The target was the [NiFe] hydrogenase nickel incorporation protein HypA from Bacillaceae.

Target sequence: MHEVALMEDILAIVDRHKNGQGFDYVNEIELIVGDISNVMPEALFMAFDMLKASGEYPFLLEDAMLVMEQEAAEARCTVCKRNYKPDNRFAFCPDCEMPSGEIIKGEVFQIISYEGGRYDESEAQ

Starting nanobody binder, numbered sequentially along the chain: QVQLQESGGGLVQAGGSLRLSCAASRSSSRLFVANWYRQPPGMQRELVATITNDGSTNYADSVKGRFTISRDRARNTVYLQMNSLKPEDTGVYYCNALLYNSSTRTYRQYWGQGTQVTVSS

Folding the sequences together gives this model.
């Protein structure tokens, strides 16, 4: 499932970045995912849960959460300059009936933020 | 603040029935996918049933034919109807749901606190 591979990449990035910040754990990751990214929310959250339970990512707290923001797809016709909602990534302008559309939103797949912290030496005691 | 509120657990004799409920009724976020998990005594939590956004359902082999997951979209609630209960069905049952908030266009996963189901012989 390609969502498992995507999540593995996300977790690897977060792991490296949190080390540079001096964080010991992560309790929330927020993503932005475009409608045309070909990512299914159910599958992405399932992948997150599966990888969290695997034990391979001990920096994730047991109650760590994933948040996914959805970016709506949008296209613009280069002829009539109107914005429209593309269908199946097709760049065909519905008004001009020409292949004149340009995708302007909906292809993003990015980490917006993550939250984490450090184990206090006094708490570890 | 979104909460998943579980109810319907309790003590029942083997062969009996219970219906569990999991409500997000105090939320503007809608149930997108819902799951029921259970944790038997001394064992790891296991997936019992899933209902997806399109209404498709899936069940663990150990409960097929006895348990039914369903959803009431108007009440923003998911149910687990448990029939022909066995002592091995004893455990803490947890609701887990992926909710979608149309105002913020975000998906977020939540867990309930759990409800105890005890099946006596």
């Amino acid at each position: 499932m390609h969502e498992v591979a995507l999540m593995e990449d996300i977790l690897a990035i977060v792991d490296r970045h949190k080390n540079g910040q001096g964080f010991d754990y992560v309790n929330e990751i927020e993503l932005i995912v475009g409608d045309i990214s070909n990512v299914m929310p159910e599958a992405l959250f399932m992948a997150f849960d599966m990888l969290k339970a695997s034990g391979e990512y001990p920096f994730l707290l047991e109650d760590a959460m994933l948040v996914m923001e959805q970016e709506a797809a949008e296209a613009r016709c280069t002829v009539c300059k109107r914005n429209y909602k593309p269908d199946n990534r097709f760049a065909f302008c519905p008004d001009c009936e020409m292949p004149s559309g340009e995708i302007i939103k909906g292809e993003v797949f990015q980490i917006i933020s993550y939250e984490g912290g450090r184990y206090d030496e006094s708490e570890a005691q | 603040q979104v909460q998943l509120q579980e109810s319907g657990g309790g003590l029942v004799q083997a062969g009996g029935s219970l219906r569990l409920s999991c409500a997000a009724s105090r939320s503007s976020s809608r149930l997108f996918v819902a799951n029921w998990y259970r944790q038997p005594p001394g064992m790891q939590r296991e997936l019992v049933a899933t209902i997806t956004n399109d209404g498709s359902t899936n069940y663990a082999d150990s409960v097929k034919g006895r348990f039914t997951i369903s959803r009431d979209r108007a009440r923003n609630t998911v149910y687990l109807q448990m029939n022909s209960l066995k002592p091995e069905d004893t455990g803490v049952y947890y609701c887990n749901a992926l909710l979608y908030n149309s105002s913020t266009r975000t998906y977020r996963q939540y867990w309930g606190q759990g409800t105890q189901v005890t099946v006596s012989s």

All structures and binding outcomes here are computer predictions, not measurements.

## Mutant 1

Y100N/T106R/R108G sharply decreased predicted affinity, and no reliable pose was obtained. In the baseline (the best design so far, here the starting nanobody), these CDR3 residues engaged the target's strands: Tyr100 hydrogen-bonded to Gln70, Thr106 packed against Val67 and Glu69, and Arg108 touched Val67 and formed a salt bridge with Glu28. No substitution could be blamed individually.

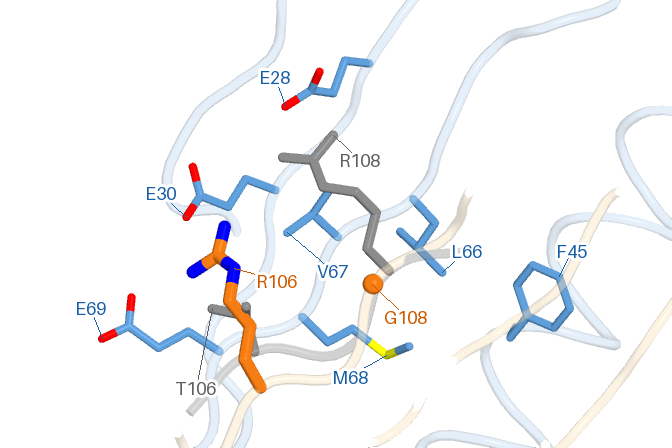
T106R and R108G near target Glu28, Val67 and Glu69, with old side chains gray, new ones orange and target residues blue. The close-ups each come from a single predicted structure, whose polar contacts are dashed; the text goes by what most predictions agree on, which may be fewer bonds.

## Mutant 2

With F32T/Y100F/R108E, the binder was predicted to fall far short of the baseline. Its placement became uncertain. CDR1 lost the ring that had rested on target Glu42, Phe100 lacked a hydroxyl for target Gln70, and Glu108 may have been repelled by target Glu28.

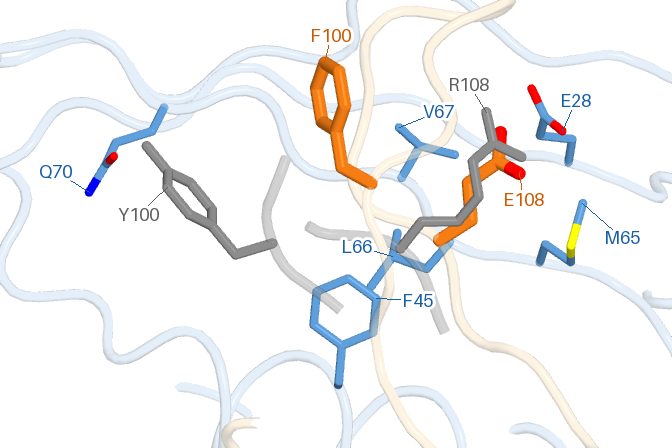
R108E and Y100F, overlaid on the baseline pose, near target Glu28, Val67 and Gln70.

## Mutant 3

The complex bearing L98I/Y107D/R108H was predicted to be much looser, with no dependable pose. Binder Leu98 had packed against Pro41, Glu42 and Phe45 of the target helix, while Tyr107 had touched Pro41, Phe45 and Met68 and made a backbone hydrogen bond with Met68. Aspartate probably suited this largely nonpolar patch poorly, although its effect was not isolated.

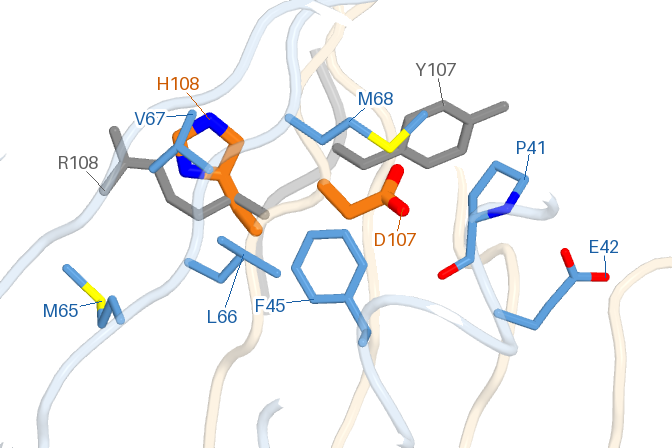
Y107D and R108H, overlaid on the baseline pose, near target Pro41, Phe45, Val67 and Met68.

## Mutant 4

Y107R alone greatly reduced predicted affinity and left the pose unresolved. A flexible, charged side chain apparently could not replace the tyrosine ring against target Pro41, Phe45 and Met68.

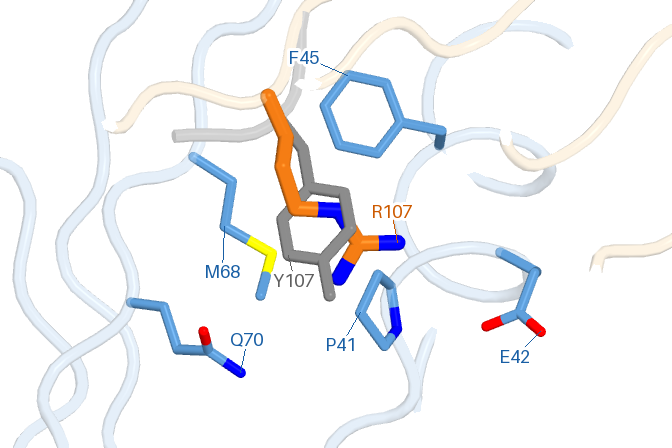
Y107R, overlaid on the baseline pose, near target Pro41, Phe45 and Met68.

## Mutant 5

A binder carrying V33K was expected to underperform the baseline by a wide margin. Val33 in CDR1 had packed against target Glu42. Although lysine offered an opposite charge, no credible pose emerged, and the contacts did not explain why.

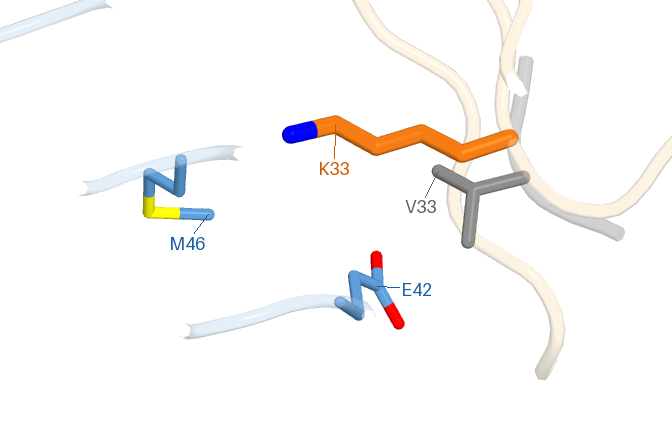
V33K near target Glu42 and Met46.

## Mutant 6

The Q109R complex was predicted to be about as tight as the baseline. In CDR3, Gln109 had touched target Phe45 and hydrogen-bonded to Asp49, whereas arginine made only a salt bridge with Asp49. The exchange, accompanied by small contact changes elsewhere, brought no net benefit and was not retained.

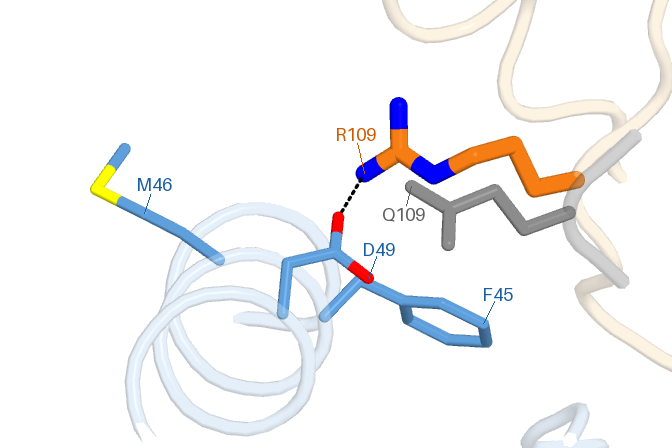
Q109R near target Phe45 and Asp49.

## Mutant 7

Predicted affinity dropped steeply with V33R/L98Q/Y107R, and the binder had no well-defined position. Polar side chains replaced the residues that had covered target Pro41, Glu42 and Phe45. Y107R had been damaging alone and could have accounted for the result.

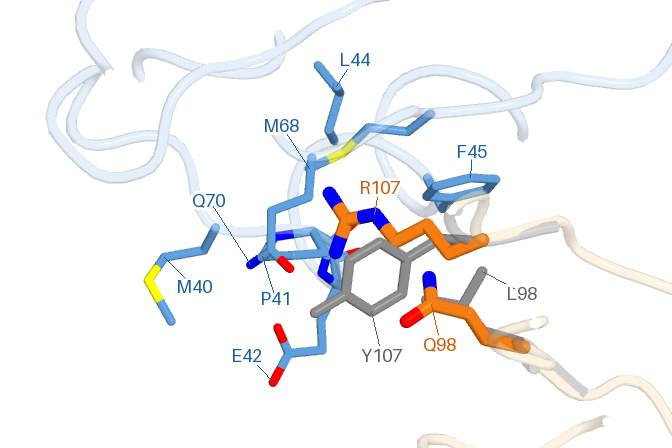
Y107R and L98Q, overlaid on the baseline pose, near target Pro41, Glu42, Phe45 and Met68.

## Mutant 8

F32M/Y107M/R108G was predicted to leave the binder far behind the baseline. No trustworthy pose was found. The methionines were nonpolar but lacked the flat rings that had met the target helix, and glycine had no side chain for target Val67. Any of these losses might have contributed.

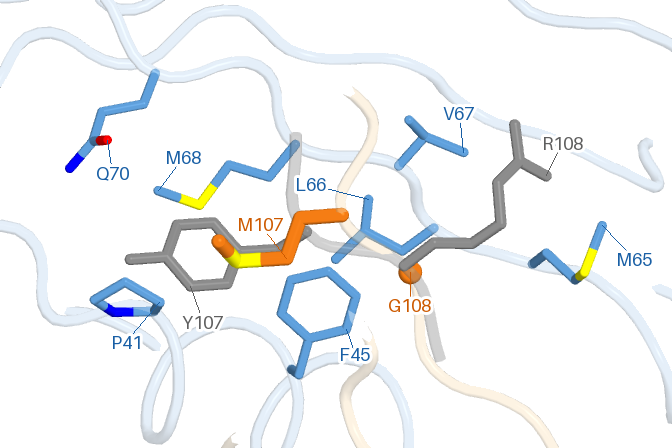
Y107M and R108G, overlaid on the baseline pose, near target Pro41, Phe45, Val67 and Met68.

## Mutant 9

The modelled complex with V33R/R105S/R108I was looser than the baseline. Binder Arg33 packed against target Met46 instead of Glu42, and Ile108 kept the Val67 contact without the Glu28 salt bridge. In CDR3, Arg105 had formed a salt bridge with target Asp35, hydrogen-bonded to Gln70 and packed against Gln70 and Ala72. Serine preserved only the backbone bond to Gln70, a plausible but unproven source of the decline.

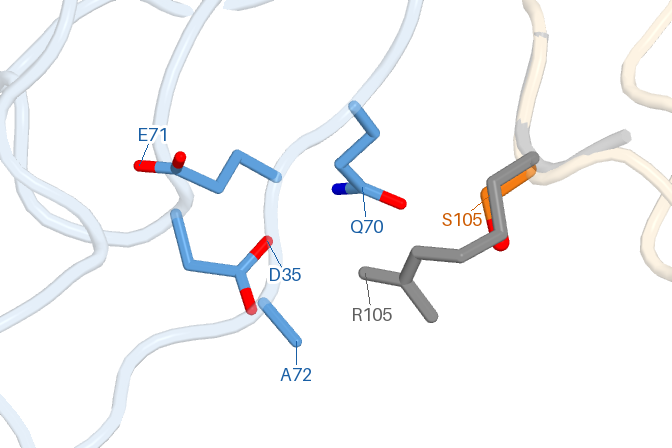
R105S near target Asp35, Gln70 and Ala72.

## Mutant 10

L98F lowered predicted affinity substantially, leaving no convincing pose. Since phenylalanine is also hydrophobic, the space against target Pro41, Glu42 and Phe45 probably required leucine's size or shape.

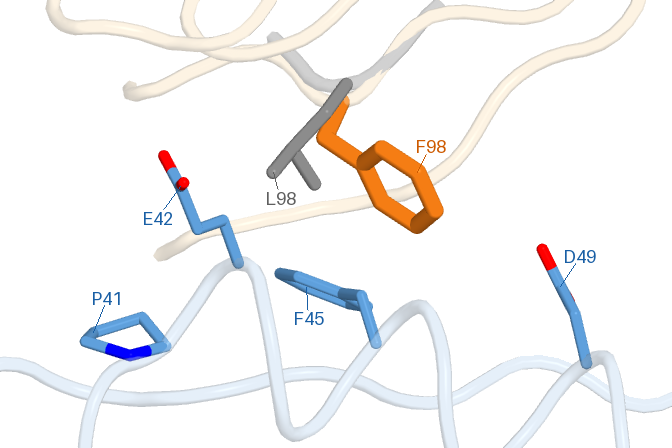
L98F near target Pro41, Glu42 and Phe45.

## Mutant 11

With R108Y, the binder was predicted to outbind the baseline. Tyrosine kept the contact with target Val67 but gave up the Glu28 salt bridge, which thus appeared dispensable. The pose shifted: binder Val33, Leu98 and framework Arg45 gained contacts with target Phe45, Met68 and Glu62, respectively, while binder Tyr107 left Phe45. This repacking may have produced the gain, and the mutant became the baseline.

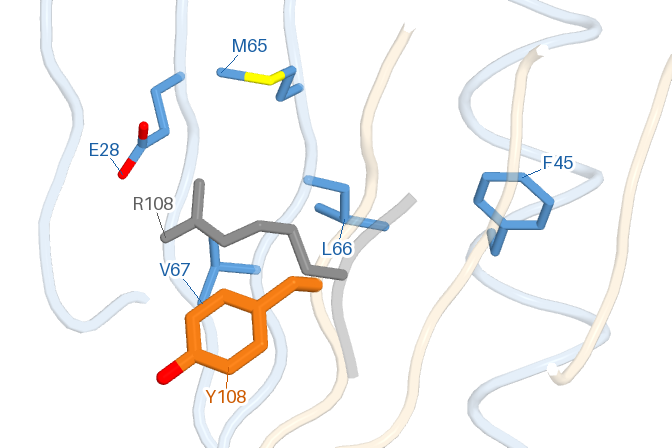
R108Y near target Glu28 and Val67.

## Mutant 12

The R105N complex was predicted to be far looser than the new baseline. Asparagine kept the backbone hydrogen bond to target Gln70 but lost the Asp35 salt bridge and the other contacts with Gln70 and Ala72. As with serine, a short neutral side chain seemed unable to replace arginine's reach and charge.

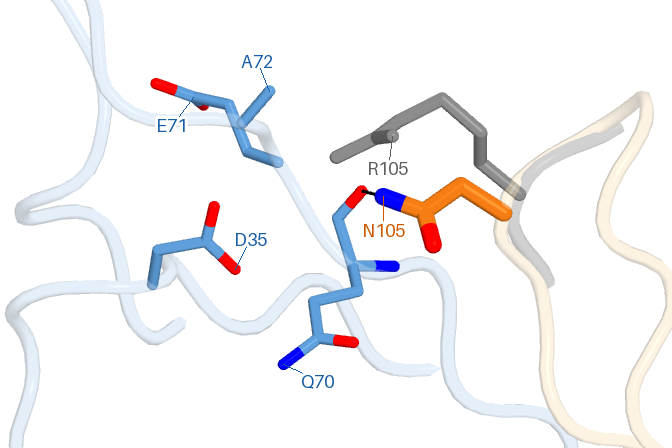
R105N near target Asp35, Gln70 and Ala72.

## Mutant 13

V33S/G55D/Y108R increased predicted affinity. Binder Ser33 touched target Glu42 but no longer Phe45, and position 55 in CDR2 made no steady contact before or after. The restored Arg108 packed against target Val67 without regaining its salt bridge.

The pose shifted again. Binder Phe32 and Leu98 gained target Pro41, and Asn53 in CDR2 gained a backbone hydrogen bond to Glu42, while the new Glu62 and Met68 contacts and Arg105's contact with Ala72 were lost. A smaller residue 33 may have let the loops settle against the helix, but V33S was not tested alone. This mutant became the baseline.

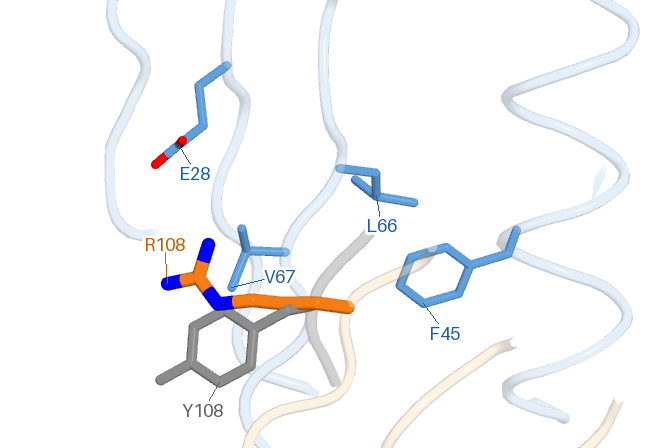
Y108R near target Glu28 and Val67.

## Mutant 14

A binder with S28N/F32Y/N58S was expected to track the baseline closely. Tyr32 packed against target Pro41 and Glu42 as phenylalanine had, suggesting that the shared ring sufficed. Binder positions 28 (CDR1) and 58 (CDR2) had no steady target contact in either design. The baseline was kept.

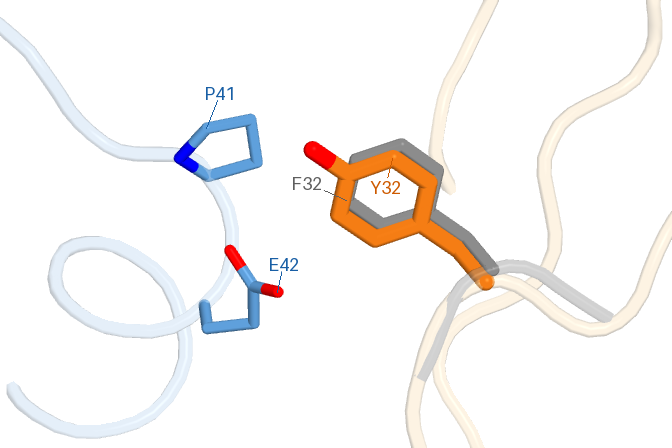
F32Y near target Pro41 and Glu42.

## Mutant 15

The complex bearing L98V/Y100D/Y107W was predicted to be much weaker, and its pose was undetermined. Valine shortened the side chain on target Pro41 and Phe45, aspartate removed the ring on Gln70, and tryptophan may have crowded the patch around Met68. Their effects could not be separated.

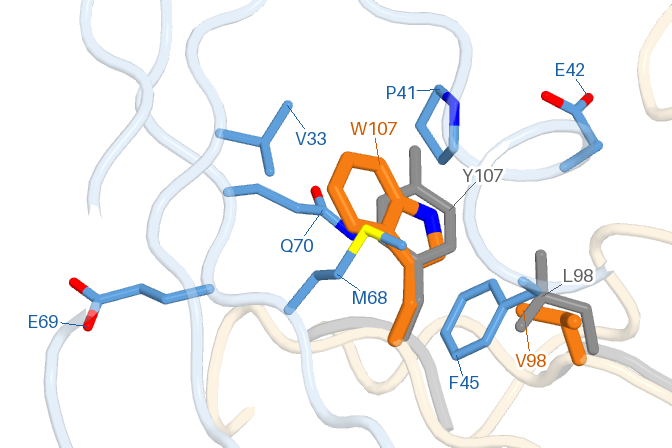
Y107W and L98V near target Pro41, Phe45 and Met68.

## Mutant 16

Predicted affinity was maintained with F32Y/N58S/Q109E, although the pose shifted. Binder Tyr32 preserved the contacts with target Pro41 and Glu42, and Ser58 had no steady partner. Glu109 still packed against target Phe45, but a like-charge approach to Asp49 replaced the hydrogen bond. The substitutions were not retained.

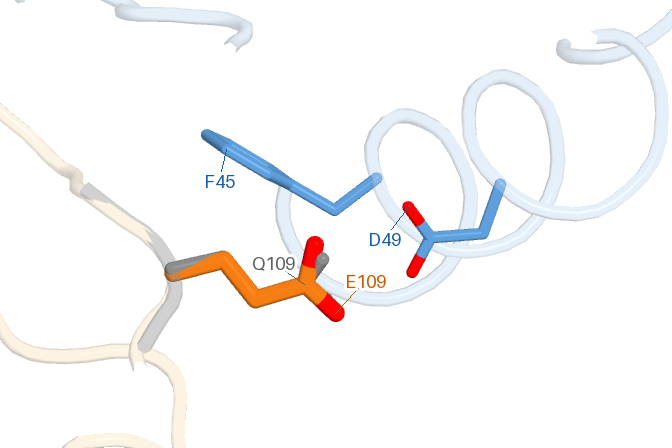
Q109E near target Phe45 and Asp49.

## Mutant 17

With Q109E alone, predicted binding stayed close to the baseline, which was kept. Glutamate again touched target Phe45 and lay near Asp49. Since glutamine, arginine and glutamate performed similarly, charge at this position appeared to matter little.

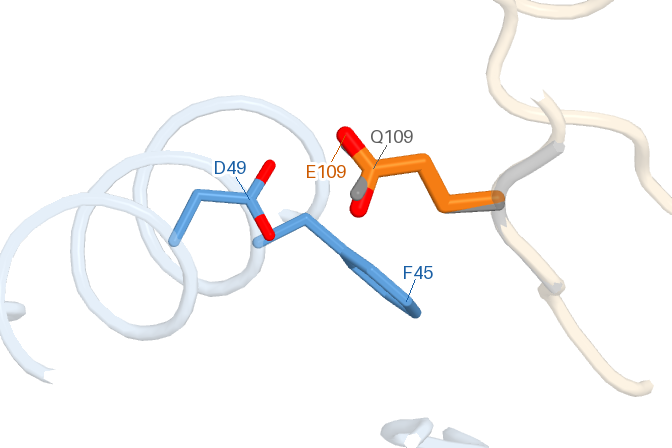
Q109E near target Phe45 and Asp49.

## Final design and target preferences

Mutant 13 was the best design, differing from the start only by V33S/G55D. Its predicted binding was far better than the starting nanobody's, with moderate confidence in the modelled interface.

Final sequence: QVQLQESGGGLVQAGGSLRLSCAASRSSSRLFSANWYRQPPGMQRELVATITNDDSTNYADSVKGRFTISRDRARNTVYLQMNSLKPEDTGVYYCNALLYNSSTRTYRQYWGQGTQVTVSS

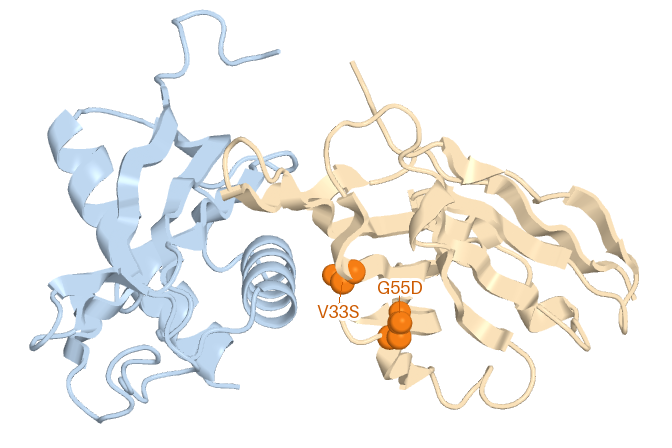
The final complex, with the target pale blue, the binder pale orange and side chains that differ from the start as orange spheres.

The predictions favored a binder spanning the target helix at Pro41, Glu42 and Phe45 and the strand from Val67 to Gln70. Binder Leu98 and Tyr107 covered the nonpolar patch, and every mutant that altered either fared far worse. Backbone hydrogen bonds from binder positions 105 and 107 secured the strand. Arginine was preferred at 105, although only its backbone bond persisted in the final model, leaving that preference partly unexplained. Tyr100 was also best preserved against target Gln70, though it was never changed alone.

Elsewhere on the binder, the predictions accepted phenylalanine or tyrosine at 32, a side chain able to pack on target Val67 at 108, and either charge at 109. They favored Ser33 together with Asp55. The single substitutions to avoid were V33K, L98F, R105N and Y107R. Despite the target's acidic surface, added positive charge never improved predicted binding on its own, and close packing appeared to matter more.